# Substitutions in a nanobody directed at an Lrp/AsnC family regulator

A glutamate projecting from a helix, amid tyrosine, alanine, valine and leucine side chains, distinguished the binding site on this Lrp/AsnC family transcriptional regulator from Roseobacteraceae. Beside the helix lay a loop and an exposed strand. The binder was a nanobody that reached the site with all three of its binding loops, CDR1, CDR2 and CDR3.

Target sequence: MTCVFVQIRCKPGTTYRVAEAIVLRELHSELYSTSGEWDLLCKLYIPEGADVGKYINDNLLDITGIERTLTTPTFKAF

Starting nanobody: QVQLVESGGGLVQAGDSLRLACAASGITEGILFDGWFRQAPGKEREYIARIGVYSGRTYYADSVKGRYTISRDNAKNTAYLQMNSLKPEDTANYYCAALSLHGGHHFKGNYNYWGQGTQVTVSS

In silico complex, binder last:
């Protein structure tokens, strides 16, 4: 399993609706409300062997209210 | 930041109905889900139902599907659990819970605010 962080910018007024959709899809292991440029931070695990970009695109990006995302994959270094 | 108070528990006969309420106060705008759980003596806590605050979508455990209905009055920030055709095995302490982003991060499967519980006892 690959640990990935996705920062999510939402259309004004949609942040909690987007958060609810993420939780309903059971995509996350952790989900945070954040301030500044991004509205949500989502931690999730990608199945071993899956393409990270395709997995996020297929499972996350059709949620109404998302304007843009930034995906940060992690690698086990410690 | 969120306080939850359950009400409506009591002693009833098999086949009866009860309606539980869970009133939320405090910073409620970040609540995404209200959930109901129960715990019978000597058993682990069991998830029974949830409702999405923004979608209105409802989910039920198989043990209560068809007999229980969850609803929410968003203006009052109150979730309801209508329990019909009650059986002695439904005897338990019933807890409401809320998943809110205002209580910090959310781990999958974790609710961050809990009520005190209300006892439901079903006699045969």
């Amino acid at each position: 399993m690959t640990c990935v962080f996705v920062q999510i910018r939402c259309k004004p007024g949609t942040t909690y609706r987007v958060a609810e959709a993420i939780v309903l899809r059971e995509l996350h292991s952790e989900l945070y409300s954040t301030s500044g440029e991004w509205d949500l931070l989502c931690k999730l695990y990608i199945p071993e062997g899956a393409d990270v970009g395709k997995y996020i695109n297929d499972n996350l990006l059709d949620i109404t209210g998302i304007e843009r995302t930034l995906t940060t994959p992690t690698f086990k270094a410690f | 930041q969120v306080q939850l108070v359950e009400s409506g528990g009591g002693l009833v006969q098999a086949g009866d109905s009860l309606r539980l309420a869970c009133a939320a106060s405090g910073i409620t705008e970040g609540i995404l889900f209200d959930g109901w759980f129960r715990q019978a003596p000597g058993k682990e806590r069991e998830y029974i139902a949830r409702i999405g605050v923004y979608s209105g979508r409802t989910y039920y455990a198989d043990s209560v599907k068809g007999r229980y209905t969850i609803s929410r009055d968003n203006a009052k920030n109150t979730a309801y659990l209508q329990m019909n055709s009650l059986k002695p095995e439904d005897t338990a302490n019933y807890y409401c819970a809320a998943l809110s982003l205002h209580g910090g991060h959310h781990f999958k499967g974790n609710y961050n605010y809990w009520g005190q519980g209300t006892q439901v006892t079903v006699s045969s």

Residues are numbered sequentially along each chain, without an antibody numbering scheme. All structures and binding effects were computed, and experiments might show otherwise. Each design was made from, and compared with, the best so far, termed the incumbent. Substitutions always refer to the nanobody.

## Gly52 to Glu, Arg57 to Lys and Leu101 to Phe

In CDR2, Gly52 and Arg57 grazed target Glu20 and Leu24, respectively, while Leu101 of CDR3 rested against target Tyr16 and Leu31. With Glu, Lys and Phe in their places, predicted affinity fell. No reliable complex emerged, so repulsion between the new glutamate and target Glu20 remained only a possibility.

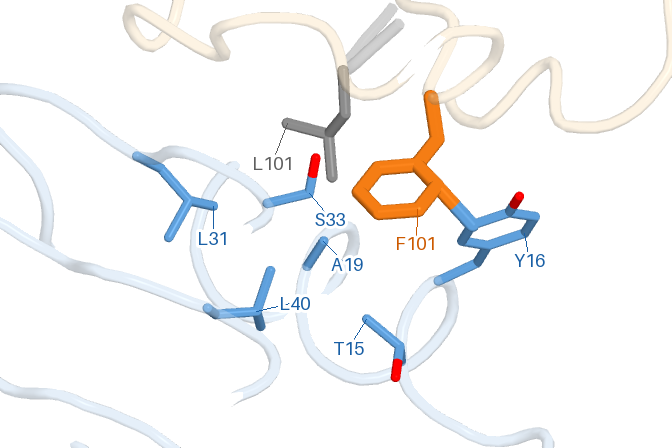
Leu101 to Phe near target Tyr16, Leu31 and Leu40, with the old side chain gray, the new one orange and target residues blue. Throughout, dashed lines are the polar contacts of just the one model drawn; some don't hold up in repeat predictions, and the text doesn't count them.

## Tyr54 to Arg, Leu101 to Lys and His102 to Arg

Basic side chains replaced Tyr54, which lay against target Tyr16, Arg17 and Glu20, along with Leu101 and His102, which both touched target Tyr16. The design was inferior by the score. Its position on the target was uncertain, but positive charges probably suited poorly a surface previously covered by aromatic and aliphatic groups.

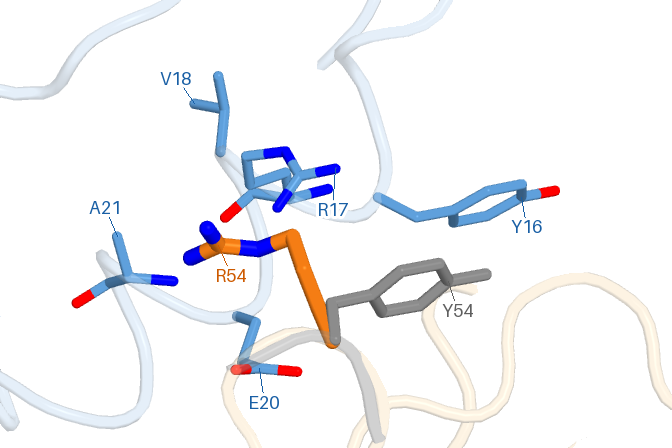
Tyr54 to Arg near target Tyr16, Arg17 and Glu20, with the variant laid onto the earlier pose.

## His105 to Ile

His105 of CDR3, which leaned on target Tyr32, became isoleucine. Predicted affinity rose sharply, and this design became the incumbent.

Ile105 packed against target Val23 and took over from His106 the backbone hydrogen bond with target Leu31. The backbone bond with target Ser29 likewise passed from Lys108 to Phe107. Leu101 additionally reached target Tyr32 and Leu40, while Tyr59 left target Leu24. CDR3 had thus slipped by one residue along the target strand. Isoleucine, being hydrophobic and partial to extended backbones, plausibly stabilized this pairing.

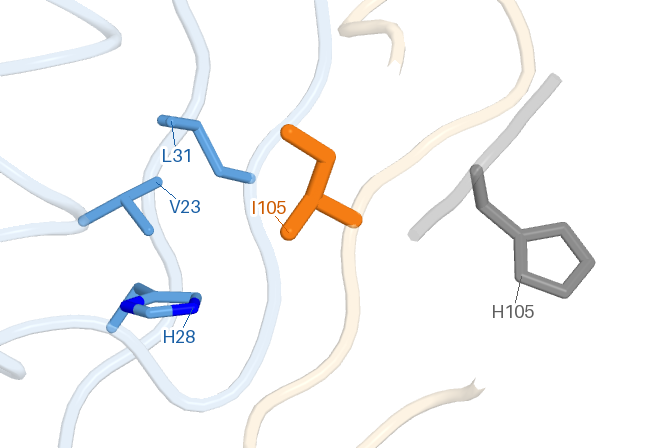
His105 to Ile near target Val23, His28 and Leu31, with the old binder laid onto the new pose.

## Gly30 to Phe, Ser55 to Leu and Gly104 to Asn

Gly30, which brushed target Tyr16, became Phe; Ser55, hydrogen-bonded to target Glu20, became Leu; and Gly104, close to target Leu31 and Tyr32, became Asn. Together they were predicted to weaken binding greatly.

Phe30 met target Tyr16 and Asn104 met target Glu30. Leu55 spread over target Arg17, Glu20 and Ala21 but kept only its backbone bond, while Leu32 and Tyr54 stopped packing on that glutamate. Losing the serine hydroxyl may have outweighed the added contact.

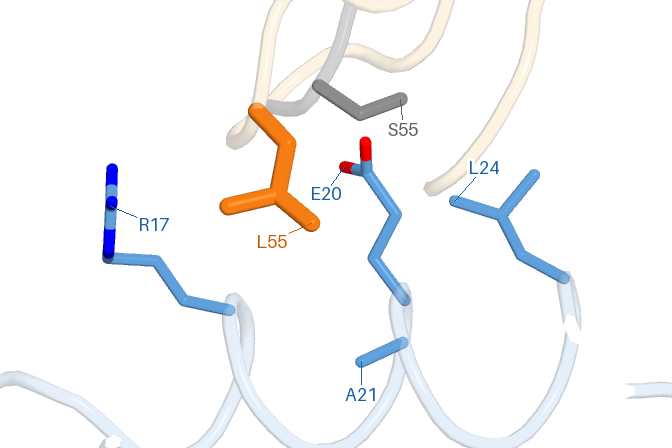
Ser55 to Leu beside target Arg17, Glu20, Ala21 and Leu24.

## Tyr54 to Gly

Glycine replaced Tyr54, whose ring covered target Tyr16, Arg17 and Glu20 and whose backbone bonded to Glu20. The result was far inferior by the score. Gly54 hardly reached the helix, Val53 lost its own backbone bond to target Glu20, and Glu29 and Leu32 each lost a contact. The ring apparently both covered the helix and steadied its neighbors.

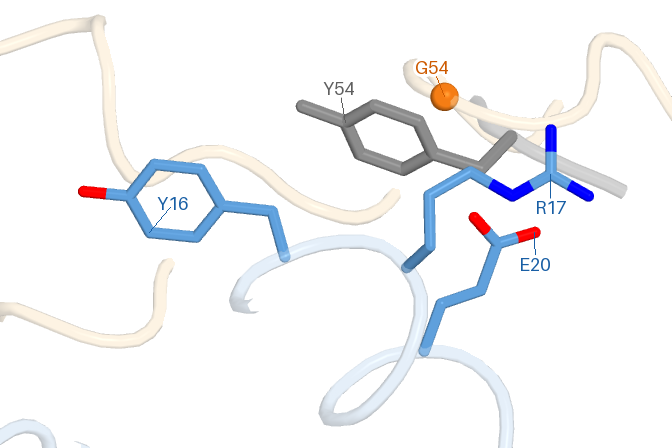
Tyr54 to Gly opposite target Tyr16, Arg17 and Glu20.

## Gly52 to Arg, Leu101 to Ile and Phe107 to Leu

Arg replaced Gly52 at the margin of target Glu20, Ile replaced Leu101 between helix and strands, and Leu replaced Phe107 against target Glu26, His28 and Ser29. Predicted affinity declined.

Leu107 preserved its predecessor's contacts, and Ile101 lost only target Ala19. Arg52 pressed on target Glu20 and Leu24 without forming a salt bridge, and the backbone bonds from Val53 and Tyr54 to Glu20 disappeared. The large side chain may have crowded CDR2.

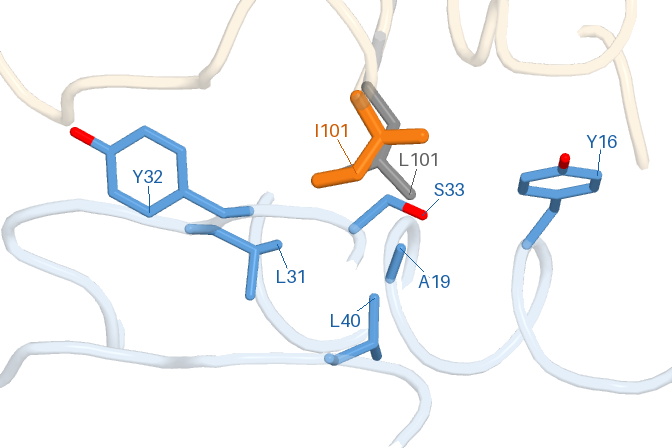
Leu101 to Ile among target Tyr16, Ala19, Leu31, Tyr32, Ser33 and Leu40.

## Arg57 to Asp

Arg57, in only glancing contact with target Leu24, became aspartate. This was predicted to weaken binding. Asp57 made no lasting contact, although Tyr59 returned to target Leu24. The contacts explained little; a negative charge may have been unwelcome near a site bearing several glutamates.

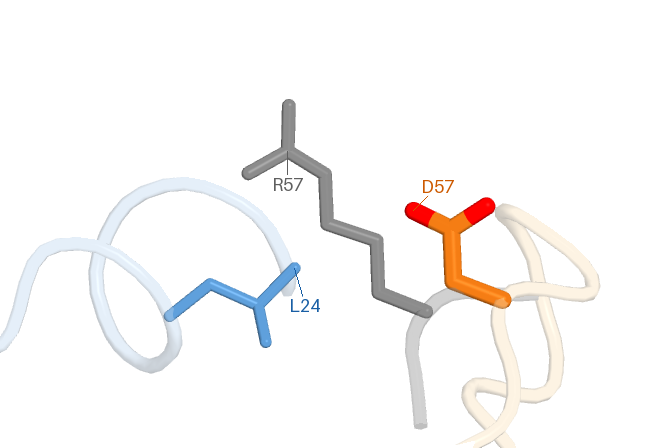
Arg57 to Asp near target Leu24.

## Leu32 to Tyr, Ile105 to Val and His106 to Ala

Leu32 of CDR1, seated against target Tyr16, Ala19 and Glu20, was enlarged to Tyr. Ile105, on target Val23, and His106, on target Glu30, were shortened to Val and Ala. Predicted affinity dropped steeply. No dependable pose was found, and crowding at the helix could not be separated from lost packing by CDR3.

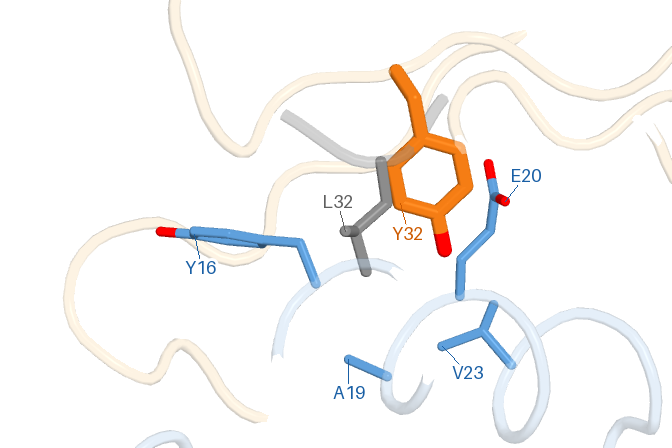
Leu32 to Tyr facing target Tyr16, Ala19, Glu20 and Val23.

## Glu29 to Asp

Nanobody Glu29, which rested on target Tyr16, was shortened to aspartate. Predicted affinity was essentially unchanged, and the incumbent stayed. Asp29 kept the contact and added a hydrogen bond to the tyrosine, which perhaps merely replaced one with water.

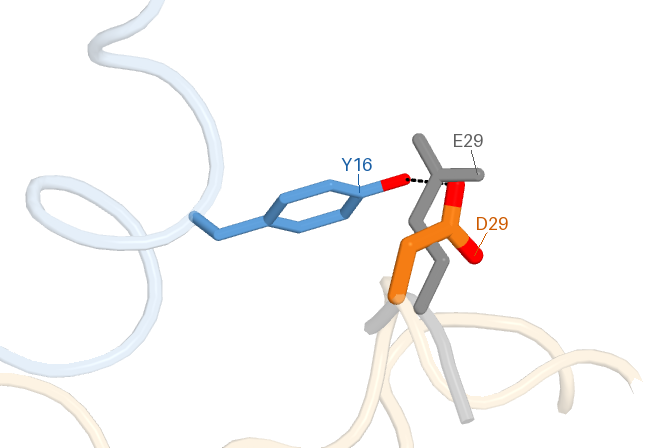
Glu29 to Asp beside target Tyr16.

## Gly30 to Ser, Ile105 to Leu and Phe107 to Leu

Ser replaced Gly30 near target Tyr16, and leucines replaced Ile105 and Phe107, the residues paired with target Leu31 and Ser29. The design was inferior by the score.

Ser30 touched target Tyr16. Leu105 kept its backbone bond but packed on target Leu31 instead of Val23, and Leu107 lost its bond and nearly all contact. Leu101 withdrew from target Ala19 and Leu40. New contacts from His106 and Lys108 seemingly could not offset the loosened pairing.

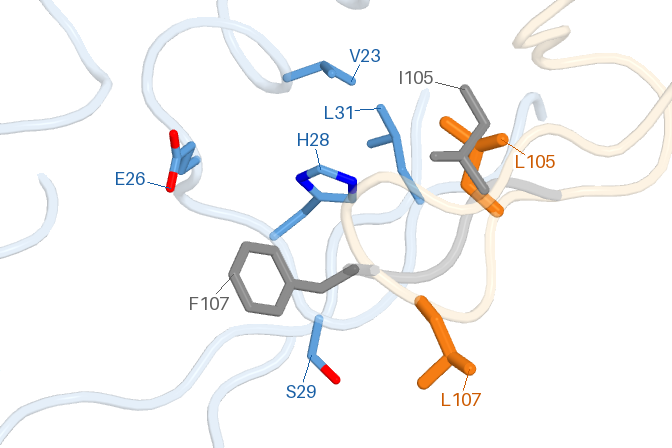
Ile105 to Leu and Phe107 to Leu along target Val23, Glu26, His28, Ser29 and Leu31.

## Leu32 to Val, Ser55 to Tyr and Phe107 to Glu

Val and Tyr replaced Leu32 and Ser55, both in contact with target Glu20, while Glu replaced Phe107 beside target Glu26. A large fall in predicted affinity followed.

The nanobody adopted a different pose, with Val32 on target Val23 and Leu24, Tyr55 on target Arg25 and Glu26, and Glu107 detached. Disturbing all three loops at once probably left too little to hold the earlier arrangement.

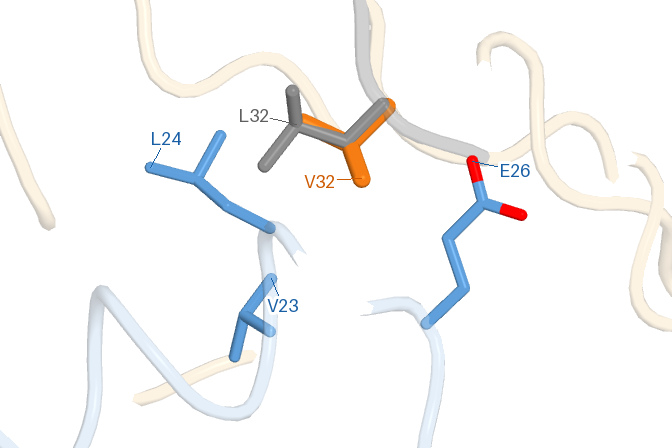
Leu32 to Val near target Val23, Leu24 and Glu26, with the old binder laid onto the new pose.

## Leu99 to Val, Gly104 to Pro and Phe107 to Leu

Within CDR3, Val replaced Leu99, which had no stable target contact; Pro replaced Gly104, which skimmed target Leu31 and Tyr32; and Leu replaced Phe107 at target Glu26, His28 and Ser29. The design was superior by the score, and all three substitutions were carried forward.

Pro104 packed on target Tyr32 as Leu101 left it. Leu107 retained the phenylalanine's contacts, and Val99 made none. Asn110 gained a hydrogen bond to target His28, while His102 lost one to target Tyr16. Proline may have stiffened the loop favorably, although its contribution was not isolated.

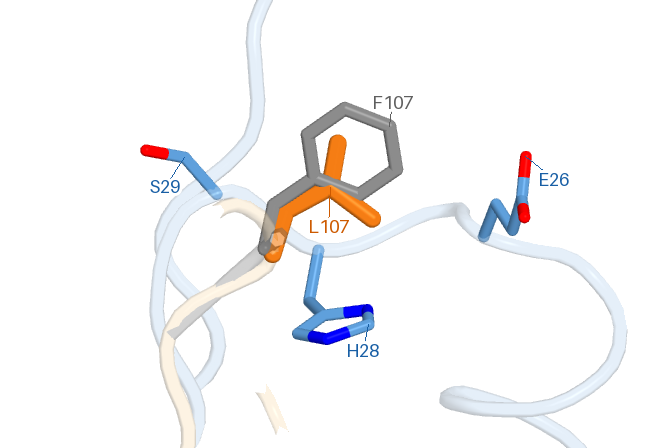
Phe107 to Leu against target Glu26, His28 and Ser29.

## Phe33 to Ile, Tyr54 to Gly and Asn110 to Leu

Phe33 of CDR1, lying across target Glu20, Val23 and Leu24, became Ile. Tyr54, on the same helix, became Gly, and Asn110, bonded to target His28, became Leu. These substitutions were predicted to weaken binding severely, and no credible complex resulted. Removing Tyr54 had already been costly alone, so the other two could not be judged.

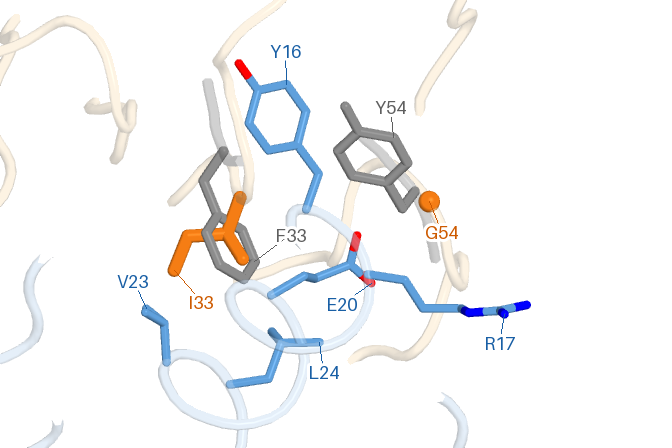
Phe33 to Ile and Tyr54 to Gly facing target Tyr16, Arg17, Glu20, Val23 and Leu24.

## His102 to Asp, Gly103 to Arg and Asn110 to Leu

His102 and Gly103, only lightly touching target Tyr16 and Leu31, respectively, became Asp and Arg, while Leu replaced Asn110 at target His28. Predicted affinity rose, making this design the incumbent.

Asp102 had no persistent contact and Arg103 remained marginal, but Leu110 exchanged the hydrogen bond for packing on target Val23. Covering that nonpolar side chain was the most visible explanation, though the charged pair might also have shaped the loop.

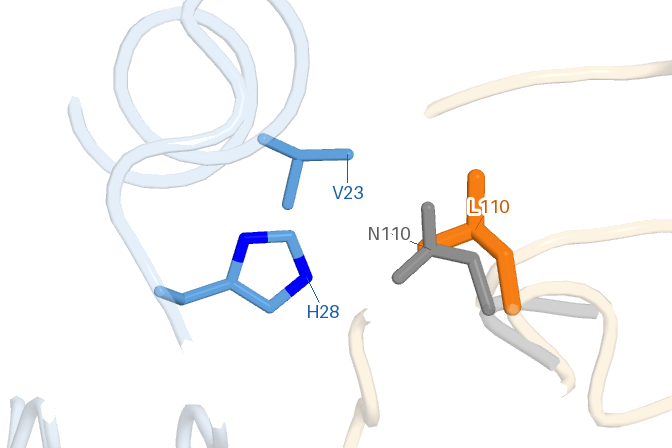
Asn110 to Leu near target Val23 and His28.

## Gly30 to Arg, Leu32 to Ala and Leu110 to Ile

Arg replaced Gly30 at the edge of target Tyr16, Ala replaced Leu32 against target Tyr16, Ala19 and Glu20, and Ile replaced Leu110 on target Val23. The design was markedly inferior by the score and could not be placed with confidence. Alanine probably left a gap against the helix, although any of the three could have contributed.

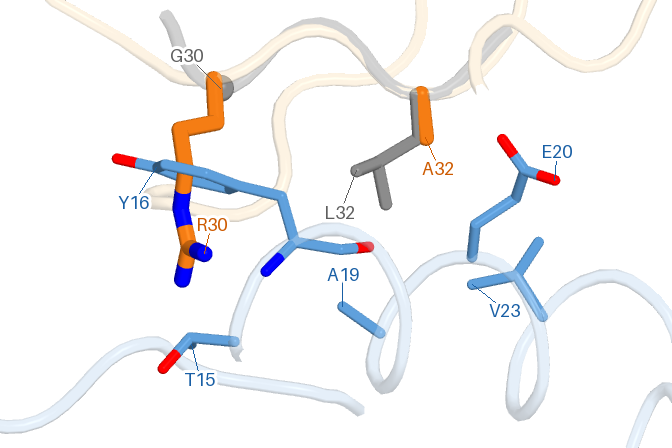
Leu32 to Ala and Gly30 to Arg near target Tyr16, Ala19 and Glu20, with the variant laid onto the earlier pose.

## Gly30 to Arg, Val53 to Asp and Leu101 to Phe

Gly30, beside target Tyr16, became Arg; Val53, backbone-bonded to target Glu20, became Asp; and Leu101, among target Tyr16, Ala19, Leu31, Ser33 and Leu40, became Phe. Predicted affinity fell substantially.

Arg30 hydrogen-bonded to target Tyr16, but Glu29 and Leu32 lost that ring. Phe101 gained target Thr15 at the expense of Leu31. Neither Asp53 nor Tyr54 bonded to target Glu20, suggesting that the added carboxylate had pushed CDR2 away from it.

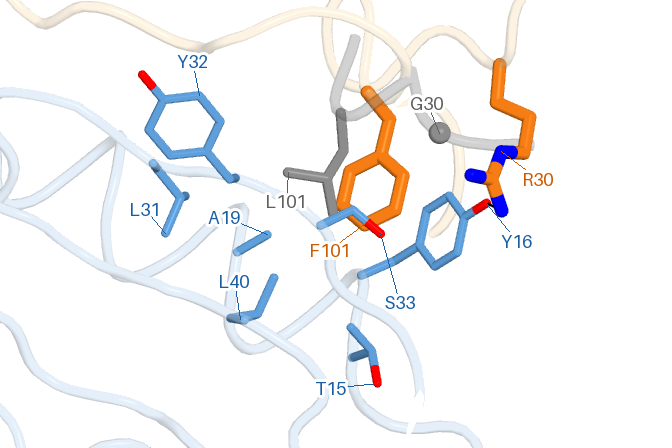
Leu101 to Phe and Gly30 to Arg near target Thr15, Tyr16, Ala19, Leu31 and Leu40.

## Glu29 to Asp

Nanobody Glu29, still resting on target Tyr16, became aspartate in the current incumbent. The two designs were about level by the score, and glutamate was retained. Asp29 now only grazed the tyrosine, implying that this peripheral contact mattered little.

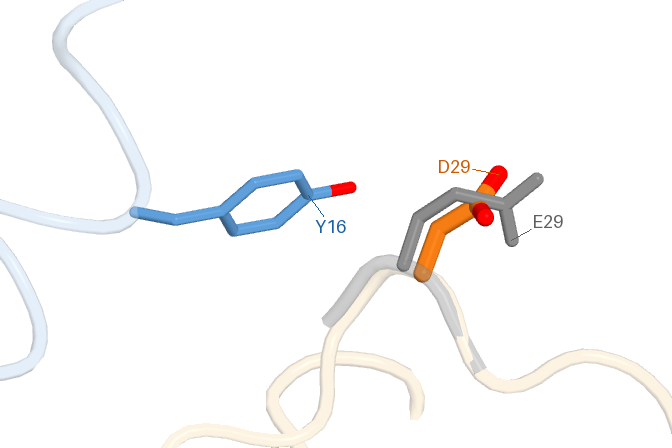
Glu29 to Asp next to target Tyr16.

## Leu32 to Gly

Glycine removed the side chain that Leu32 held against target Tyr16, Ala19 and Glu20. This alone was predicted to weaken binding drastically, and no trustworthy pose remained. The leucine appeared to be a hydrophobic anchor, consistent with the poor showing of the combinations carrying Ala, Val or Tyr here.

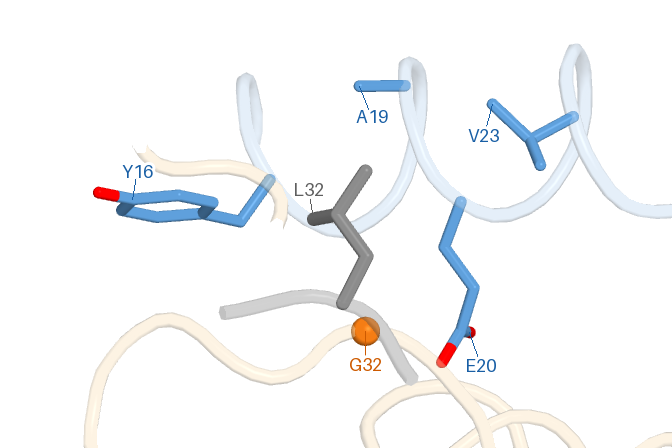
Leu32 to Gly opposite target Tyr16, Ala19, Glu20 and Val23.

## Phe33 to Lys, Tyr54 to Ile and Ser55 to Gln

Phe33, Tyr54 and Ser55, all gathered around target Glu20, became Lys, Ile and Gln. Predicted affinity plunged. Without a reliable structure the effects could not be apportioned, but losing two rings and the serine hydroxyl probably dismantled the hold on the helix.

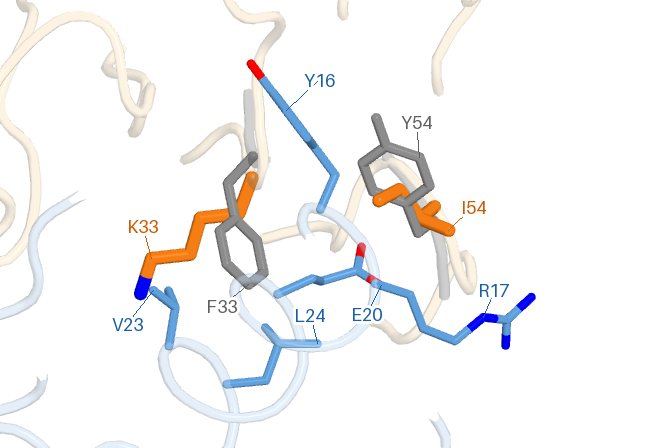
Tyr54 to Ile and Phe33 to Lys facing target Tyr16, Arg17, Glu20, Val23 and Leu24.

## The final design and what the predictions favored

The best design carried Leu99 to Val, His102 to Asp, Gly103 to Arg, Gly104 to Pro, His105 to Ile, Phe107 to Leu and Asn110 to Leu, all in CDR3. It was far superior to the start by the score, and its interface was predicted with confidence.

Final nanobody: QVQLVESGGGLVQAGDSLRLACAASGITEGILFDGWFRQAPGKEREYIARIGVYSGRTYYADSVKGRYTISRDNAKNTAYLQMNSLKPEDTANYYCAAVSLDRPIHLKGLYNYWGQGTQVTVSS

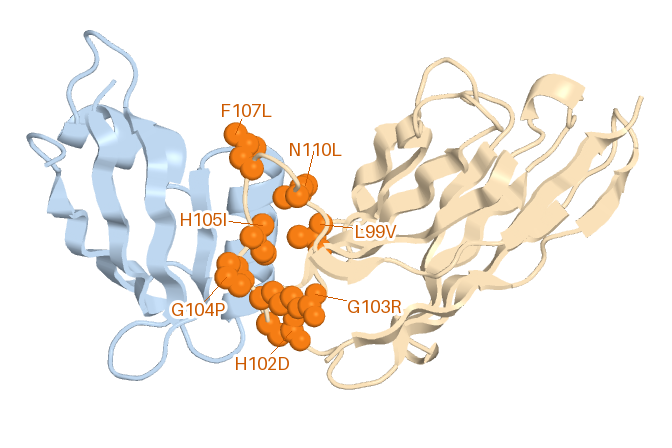
The final complex, with the target pale blue, the nanobody pale orange and side chains differing from the start as orange spheres.

On the target helix, the predictions favored nonpolar cover from nanobody Leu32 and Tyr54, each supported by a single substitution, and from Phe33, which was changed only in combinations. Target Glu20 was best met by the backbone of nanobody residues 53 to 55 and the small polar side chain of Ser55.

Along the target strand, they favored backbone pairing of Ile105 with target Leu31 and of Leu107 with target Ser29, with His105 to Ile giving the largest gain. Hydrophobic side chains completed this surface: Leu101 between helix and strands, Pro104 on target Tyr32 and Leu110 on target Val23. Nanobody position 29 accepted either acidic residue.

The changes to avoid, according to the predictions, were truncating Leu32 or Tyr54 and placing an acid at position 57. Evidence from combinations also argued against acids at 52 or 53, bulk at 52 or 55, and any replacement of Gly30 or Leu101 tried here. Extra contacts were consistently a poor trade when the hydrogen bonds to target Glu20 or the strand pairing suffered.